The target was the mitochondrial ATP synthase F(1) complex subunit delta from Protostomia.

Target sequence: MSCLVLQVYYRDAKVKQIDVPTFSGSIGILPAHVPTLAVLKPGVVHVHEEDGALKKFFVSSGSVTINDDSSVQLLAEEAHPVDRLDSAAIREGVSKAQHELAAATSEVTKAEAQIALECYEALQKALD

Starting minibinder: GNSDFYERLRKMSKEMLKNFQEKREKMNKYFDEIWSAIKPETPEEIKERRERRAQFLKQFLQQFEQFNKQLEELEQQQ

This is the structural model for those sequences.
């Protein structure tokens, strides 16, 4: 059992497991983990509550630390319940970002369009 | 030995921090605009979101320091 802190959603709450999106893959965090620091990529955090409930939050960026006392601090710059996301707006944003990437003519505008597309694609994937 | 293991962990965490900050700054510009477009927010929710973003780096550096202290303690036990 891990004690989770996540913004206004969890304050020192006991949970069964937390799955976090990292740049090296989605990882599950269980009690008695060794001290760990991981950086999150935009994606879905899954919180497995003690009663069996599963809660999903999209995080834009963040970090997780697992302390040697098994407490877990998940810092997210933005964290939003997945069921509060506007799926039509996300699909529209993906389409717009794809168009802007295809139309980009300089390396700067191409890089900016690629980052925007990555953000919207992470959001679209969270709806699956 | 074990000293090499902990030194590699510290080196990896510093590199992760640098790469994270570069990517974070670029993505934050887009996410700030995206949130207003994809979900309703009250003015108070927008203010709170921006305040959390302003404090995030300080909180992350505190986490990073706590992590390094735990690594030092484990290294000394070896």
């Amino acid at each position: 059992m891990s004690c989770l802190v996540l913004q206004v959603y969890y304050r020192d709450a006991k949970v069964k497991q937390i799955d976090v999106p990292t740049f090296s893959g989605s990882i599950g965090i269980l009690p008695a983990h060794v001290p760990t620091l991981a950086v999150l990529k935009p994606g879905v955090v899954h919180v497995h509550e003690e009663d069996g409930a599963l809660k999903k939050f999209f995080v834009s960026s963040g970090s997780v630390t697992i302390n040697d006392d098994s407490s877990v601090q998940l810092l997210a710059e933005e964290a939003h319940p997945v069921d509060r996301l506007d799926s039509a707006a996300i699909r529209e944003g993906v389409s717009k970002a794809q168009h802007e990437l295809a139309a980009a003519t300089s390396e700067v505008t191409k890089a900016e369009a690629q980052i925007a597309l990555e953000c919207y694609e992470a959001l679209q994937k969270a709806l699956d | 030995g074990n000293s090499d293991f902990y030194e590699r962990l510290r080196k990896m965490s510093k590199e992760m921090l640098k790469n994270f900050q570069e990517k974070r700054e670029k993505m934050n510009k887009y996410f700030d605009e995206i949130w207003s477009a994809i979900k309703p927010e009250t003015p108070e929710e927008i203010k709170e979101r921006r305040e959390r973003r302003a404090q995030f780096l300080k909180q992350f550096l505190q986490q990073f320091e706590q992590f390094n202290k735990q690594l030092e303690e484990l290294e000394q036990q070896q």

All structures and binding effects here were computed, not measured, and could be mistaken.

The first variant combined M27->Q in the binder's first helix with F67->Y in its second, and predicted binding improved. Q27 lay against target P42 and C119, as the methionine had, while Y67 kept the phenylalanine's place on target P35, T36 and L37. Both substitutions added polarity with little change in size, but the unchanged partners left the gain unexplained. This variant became the incumbent, the design on which further substitutions were made and against which they were judged.

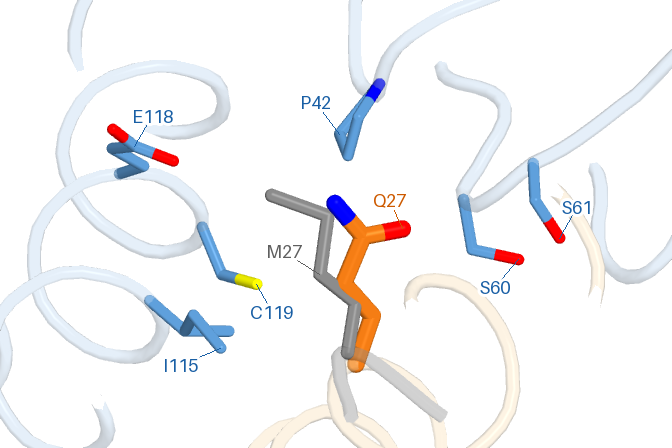
M27->Q near target P42 and C119, with the old side chain in gray, the new in orange and target residues in blue. Here and below, any dashes link polar atoms that lie close in one sampled model; the text counts only contacts that most of the models share.

K23->R in the first helix and F60->I in the second gave stronger predicted binding. R23 preserved the lysine's salt bridge to target E118 and its contact with target F23, and also reached target I115. I60 traded target S63 for G62 and L75. Arginine's broad, flat tip and isoleucine's branched hydrocarbon may each have found better nonpolar packing, although their effects could not be separated. Both were carried forward.

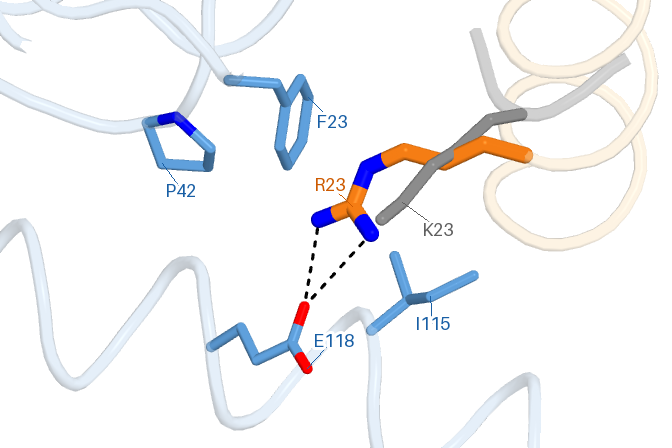
K23->R among target F23, P42, I115 and E118.

With Y30->Q and E33->K, both in the first helix, predicted binding was essentially unchanged. Y30 had covered target E112, A113 and A116, whereas Q30 rested on I115 and A116. Reversing the charge at binder position 33 removed a salt bridge to target K96 and left the lysine without a lasting partner. Neither the ring nor that bridge appeared indispensable, but the incumbent stayed.

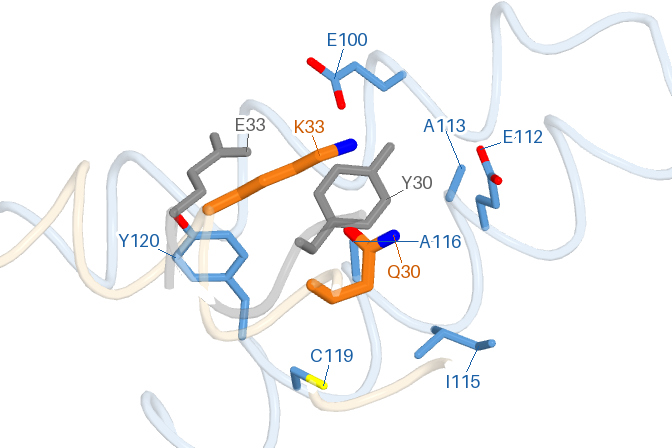
Y30->Q and E33->K beside target E100, E112, I115 and A116.

A variant carrying A37->V near the end of the first helix and Y67->L in the second was expected to be a weaker binder. A37 had only grazed the target, while V37 met target A89, I90 and L123 and formed a backbone hydrogen bond with D86. L67 still touched target P35 and L37 but lost T36. Losing the aromatic ring may have outweighed the valine's new packing, and neither substitution was kept.

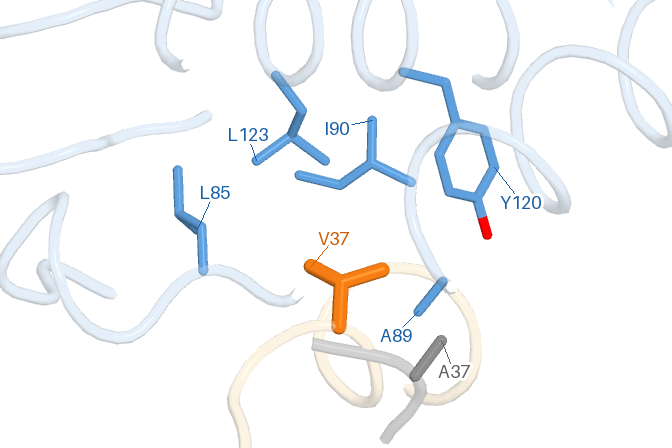
A37->V facing target A89, I90 and L123.

L9->A in the first helix, paired with F64->G in the second, reduced predicted binding. L9 had merely brushed target V34, so alanine gave up little there. F64 had rested on target L37, which glycine could scarcely reach. Glycine also tends to destabilize helices because its backbone is so flexible, making it the likelier cause. The pair was dropped.

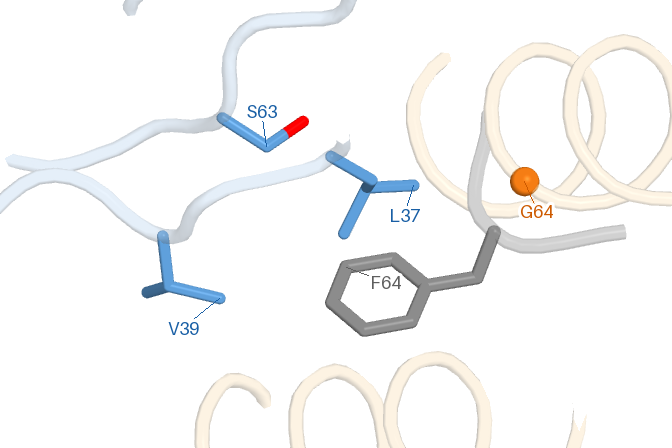
F64->G next to target L37, V39 and S63.

The adjacent first-helix substitutions R23->W and R24->H left predicted binding about the same. W23 lost the salt bridge to target E118 but kept target F23 and I115 and spread onto P42 and S61. H24 replaced a salt bridge to target E77 with a hydrogen bond and packing against that residue. Broader surface contact plausibly offset the lost charge pairs, and the incumbent was retained.

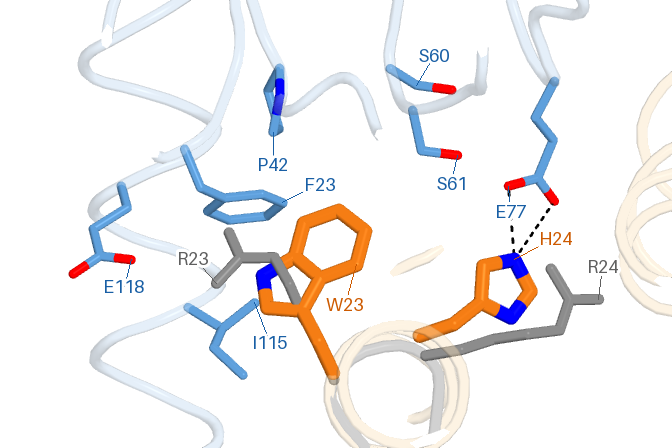
R23->W and R24->H with target F23, P42, E77, I115 and E118.

Predicted binding was weaker with R24->N in the first helix and Q63->L in the second. The short N24 hardly reached target E77, the arginine's salt-bridge partner. Binder Q63 had hydrogen-bonded to target S63, T65 and the backbone of Q73, all in strands. Leucine kept contact with target T65 and L75, but its side chain could make none of those bonds. Either polar loss could have mattered, and both substitutions were set aside.

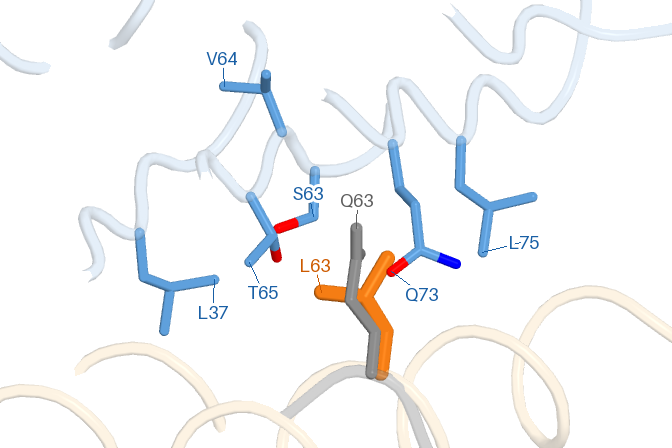
Q63->L over target S63, T65, Q73 and L75.

Combining I38->R at the end of the first helix with F56->Y in the second reduced predicted binding. I38 had nestled against target L85 and L123, whereas arginine offered only a hydrogen bond to the backbone of target R84. F56 had lain across target G62, L75, A76 and E77, but tyrosine left that patch for Q7. Both sites seemed to prefer nonpolar side chains, and the incumbent kept its own.

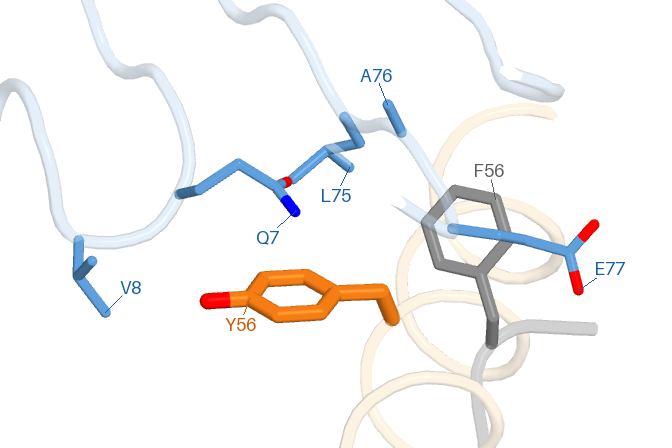
F56->Y near target Q7, L75, A76 and E77, with the old binder laid onto the new pose.

R23->L in the first helix and R53->H in the second produced a variant expected to bind more weakly. L23 held on to target F23 but lost I115 and the salt bridge to E118, without the extra coverage tryptophan had supplied. H53 exchanged a salt bridge to target E77 for a hydrogen bond to E78 and touched both. Removing positive charge opposite these acidic residues may have been costly when little replaced it. The variant was discarded.

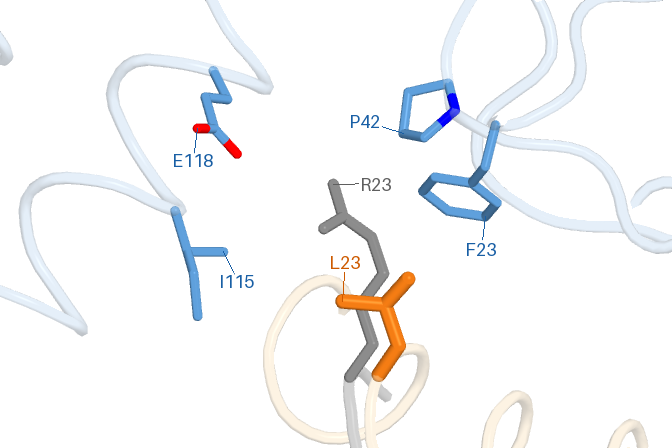
R23->L among target F23, P42, I115 and E118.

When R24->H in the first helix was joined by R52->H in the second, predicted binding showed no clear change. H24 again hydrogen-bonded to target E77 in place of a salt bridge. H52 gave up a bridge to target E78, instead leaning on E77 and bonding to the backbone of A76. Histidine's polar ring apparently served about as well as arginine at these positions, so the incumbent stood.

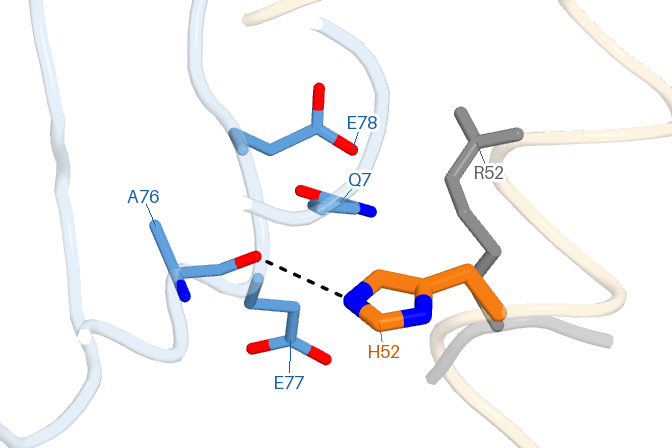
R52->H beside target A76, E77 and E78.

F5->W early in the first helix and Q66->E in the second made no appreciable difference to predicted binding. F5 had rested on target V34, which the larger tryptophan only skimmed. Binder position 66 had just a glancing contact with target Q73, whether neutral or charged. Both positions probably lay too near the rim of the interface to matter much, and neither substitution was adopted.

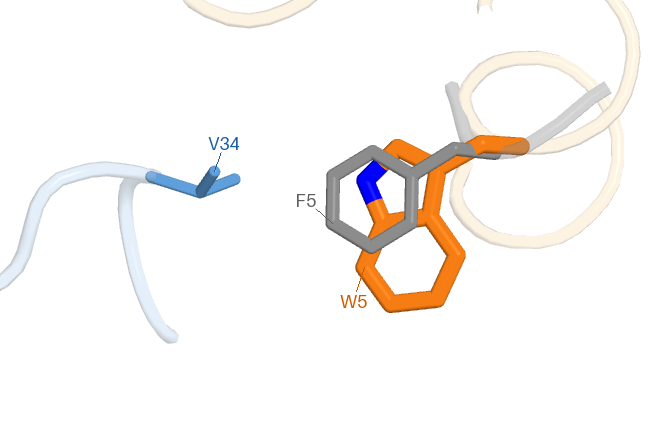
F5->W next to target V34.

Bringing F56->Y and Y67->L together in the second helix made predicted binding far weaker. Y56 stayed on target L75, A76 and E77 but lost G62, while L67 kept all the tyrosine's partners. Nearby, binder I60 lost target G62 and binder Q63 lost its packing against target S63. These modest shifts did not explain so large a drop. Still, each substitution had already appeared in a variant predicted to be weaker, which suggested that both were unfavorable. The incumbent remained.

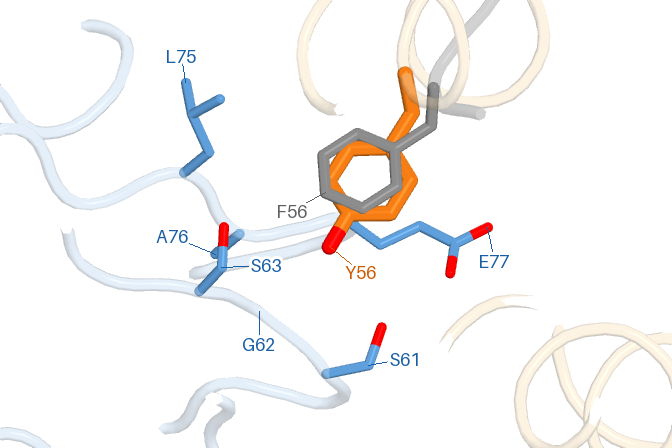
F56->Y over target G62, L75, A76 and E77.

A37->E in the first helix, together with E41->F in the loop between the helices, improved predicted binding. Where alanine had made only marginal contact, E37 reached target K96 and formed a salt bridge, despite the like charge of target E100 nearby. Binder position 41 had no persistent target contact before or after. The new charge pair was the most visible explanation, but the binder also shifted on the target, and a contribution from the loop could not be excluded. Both substitutions entered the incumbent.

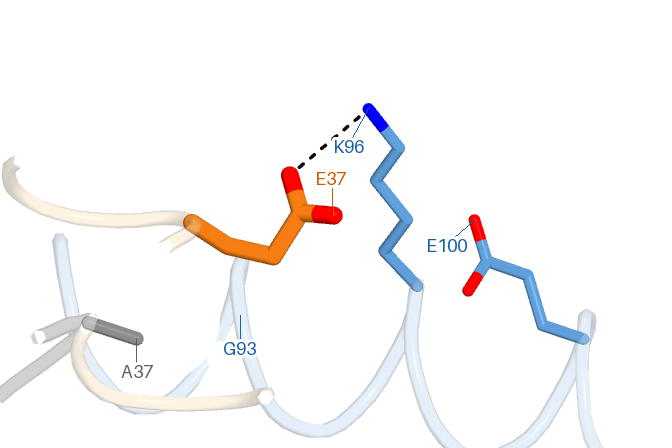
A37->E near target G93, K96 and E100, with the old binder laid onto the new pose.

With Q63->V and Q70->H in the second helix, the design was expected to be a weaker binder. V63 lost the glutamine's hydrogen bonds to target S63, T65 and Q73 and was left barely within reach of the strands. H70 kept target P35 and a hydrogen bond to D68, but lost N67. Along with the earlier leucine result, this suggested that binder position 63 needed a long polar side chain, though it was never changed alone. Both glutamines were retained.

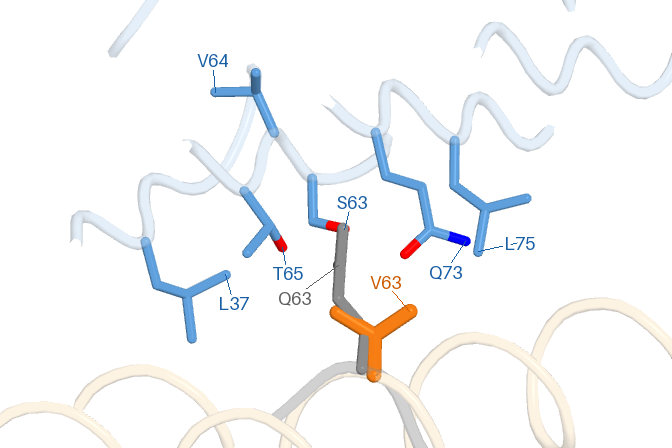
Q63->V over target S63, T65, Q73 and L75.

Q27->H in the first helix and Y67->V in the second sharply reduced predicted binding. H27 touched target P42 and C119 just as glutamine had. V67, however, lost the whole target patch of P35, T36 and L37 and met only T65. Valine is much shorter than tyrosine and less suited to a helix, so it probably accounted for much of the decline. Neither substitution went forward.

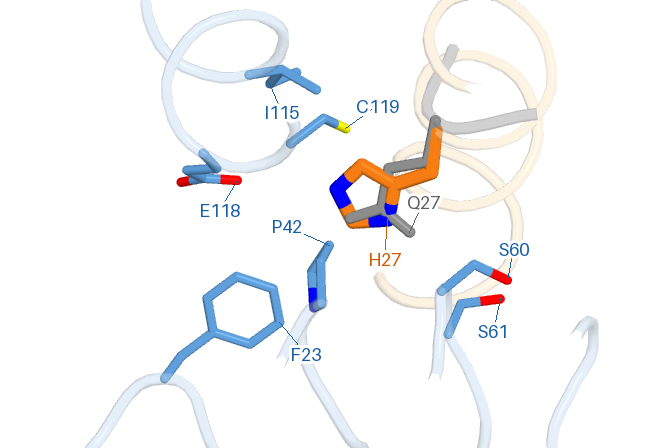
Q27->H near target P42, S60 and C119.

Predicted binding weakened when Y30->L and W35->L replaced two aromatic residues of the first helix. L30 sat on target I115 and A116, without the tyrosine's hydrogen bond to E112 or its contact with Y120. W35 had hydrogen-bonded to target E78 and reached I90 and L123, whereas leucine touched F58 and H80 instead. Because an earlier variant had tolerated glutamine at binder position 30, the tryptophan seemed the greater loss. The incumbent held.

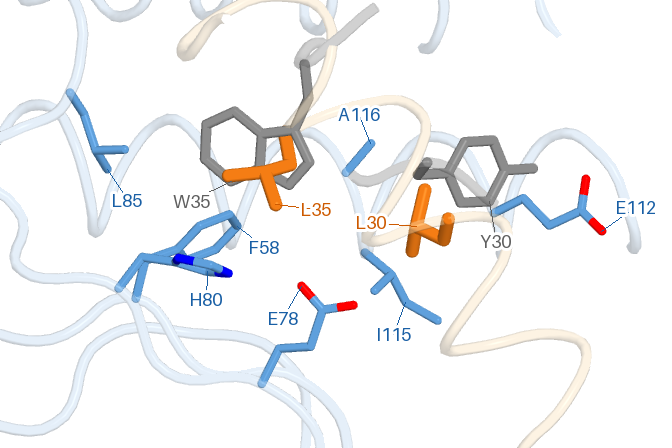
W35->L and Y30->L with target F58, E78, H80, E112 and A116.

A variant with E37->K in the first helix and F56->Y in the second was expected to be a much weaker binder. The charge reversal removed the salt bridge to target K96, and K37 found no stable partner, perhaps because the two lysines repelled each other. Y56 kept target E77 but lost L75 and A76. Tyrosine had shed some of the phenylalanine's contacts each time it was tried here, suggesting that its hydroxyl fitted this patch poorly. These substitutions were not kept.

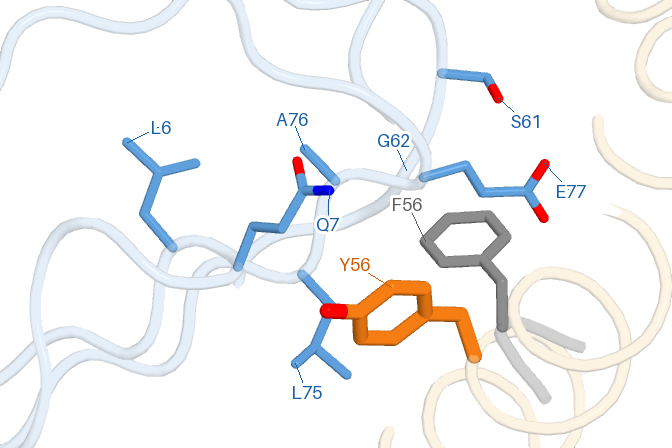
F56->Y beside target L75, A76 and E77.

The best design overall carried M27->Q, F67->Y, K23->R, F60->I, A37->E and E41->F. Its predicted binding was far stronger than that of the starting design, and its interface was modelled with confidence.

Final sequence: GNSDFYERLRKMSKEMLKNFQERREKQNKYFDEIWSEIKPFTPEEIKERRERRAQFLKQILQQFEQYNKQLEELEQQQ

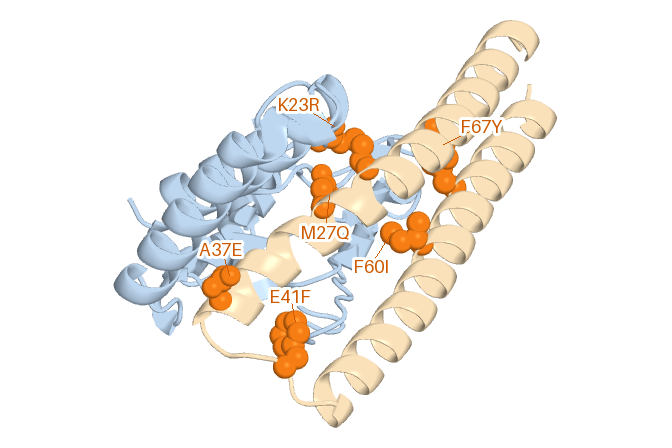
The whole final complex, with the target in pale blue, the binder in pale orange and side chains that differ from the start as orange spheres.

The predictions favored two helices that combined broad nonpolar packing with well-placed polar groups, although paired substitutions made each position's role an inference. On the binder's second helix, they favored phenylalanine at 56 against target L75, A76 and E77, glutamine at 63 bonding to target S63, T65 and Q73, and an aromatic ring at 67 over target P35, T36 and L37. Nonpolar side chains at binder positions 60 and 64 completed that face.

On the first helix, they favored tryptophan at 35 spanning target E78, I90 and L123, a large side chain such as arginine at 23 reaching target F23 and I115, and glutamate at 37 opposite target K96. Binder Q27 and the untested F31 covered target P42 and C119, while arginines faced target E77 and E78, with histidine tolerated at binder positions 24 and 52. The predictions argued against tyrosine at binder position 56, leucine or valine at 63 or 67, glycine at 64, leucine at 23 or 35, and positive charge at 37 or 38.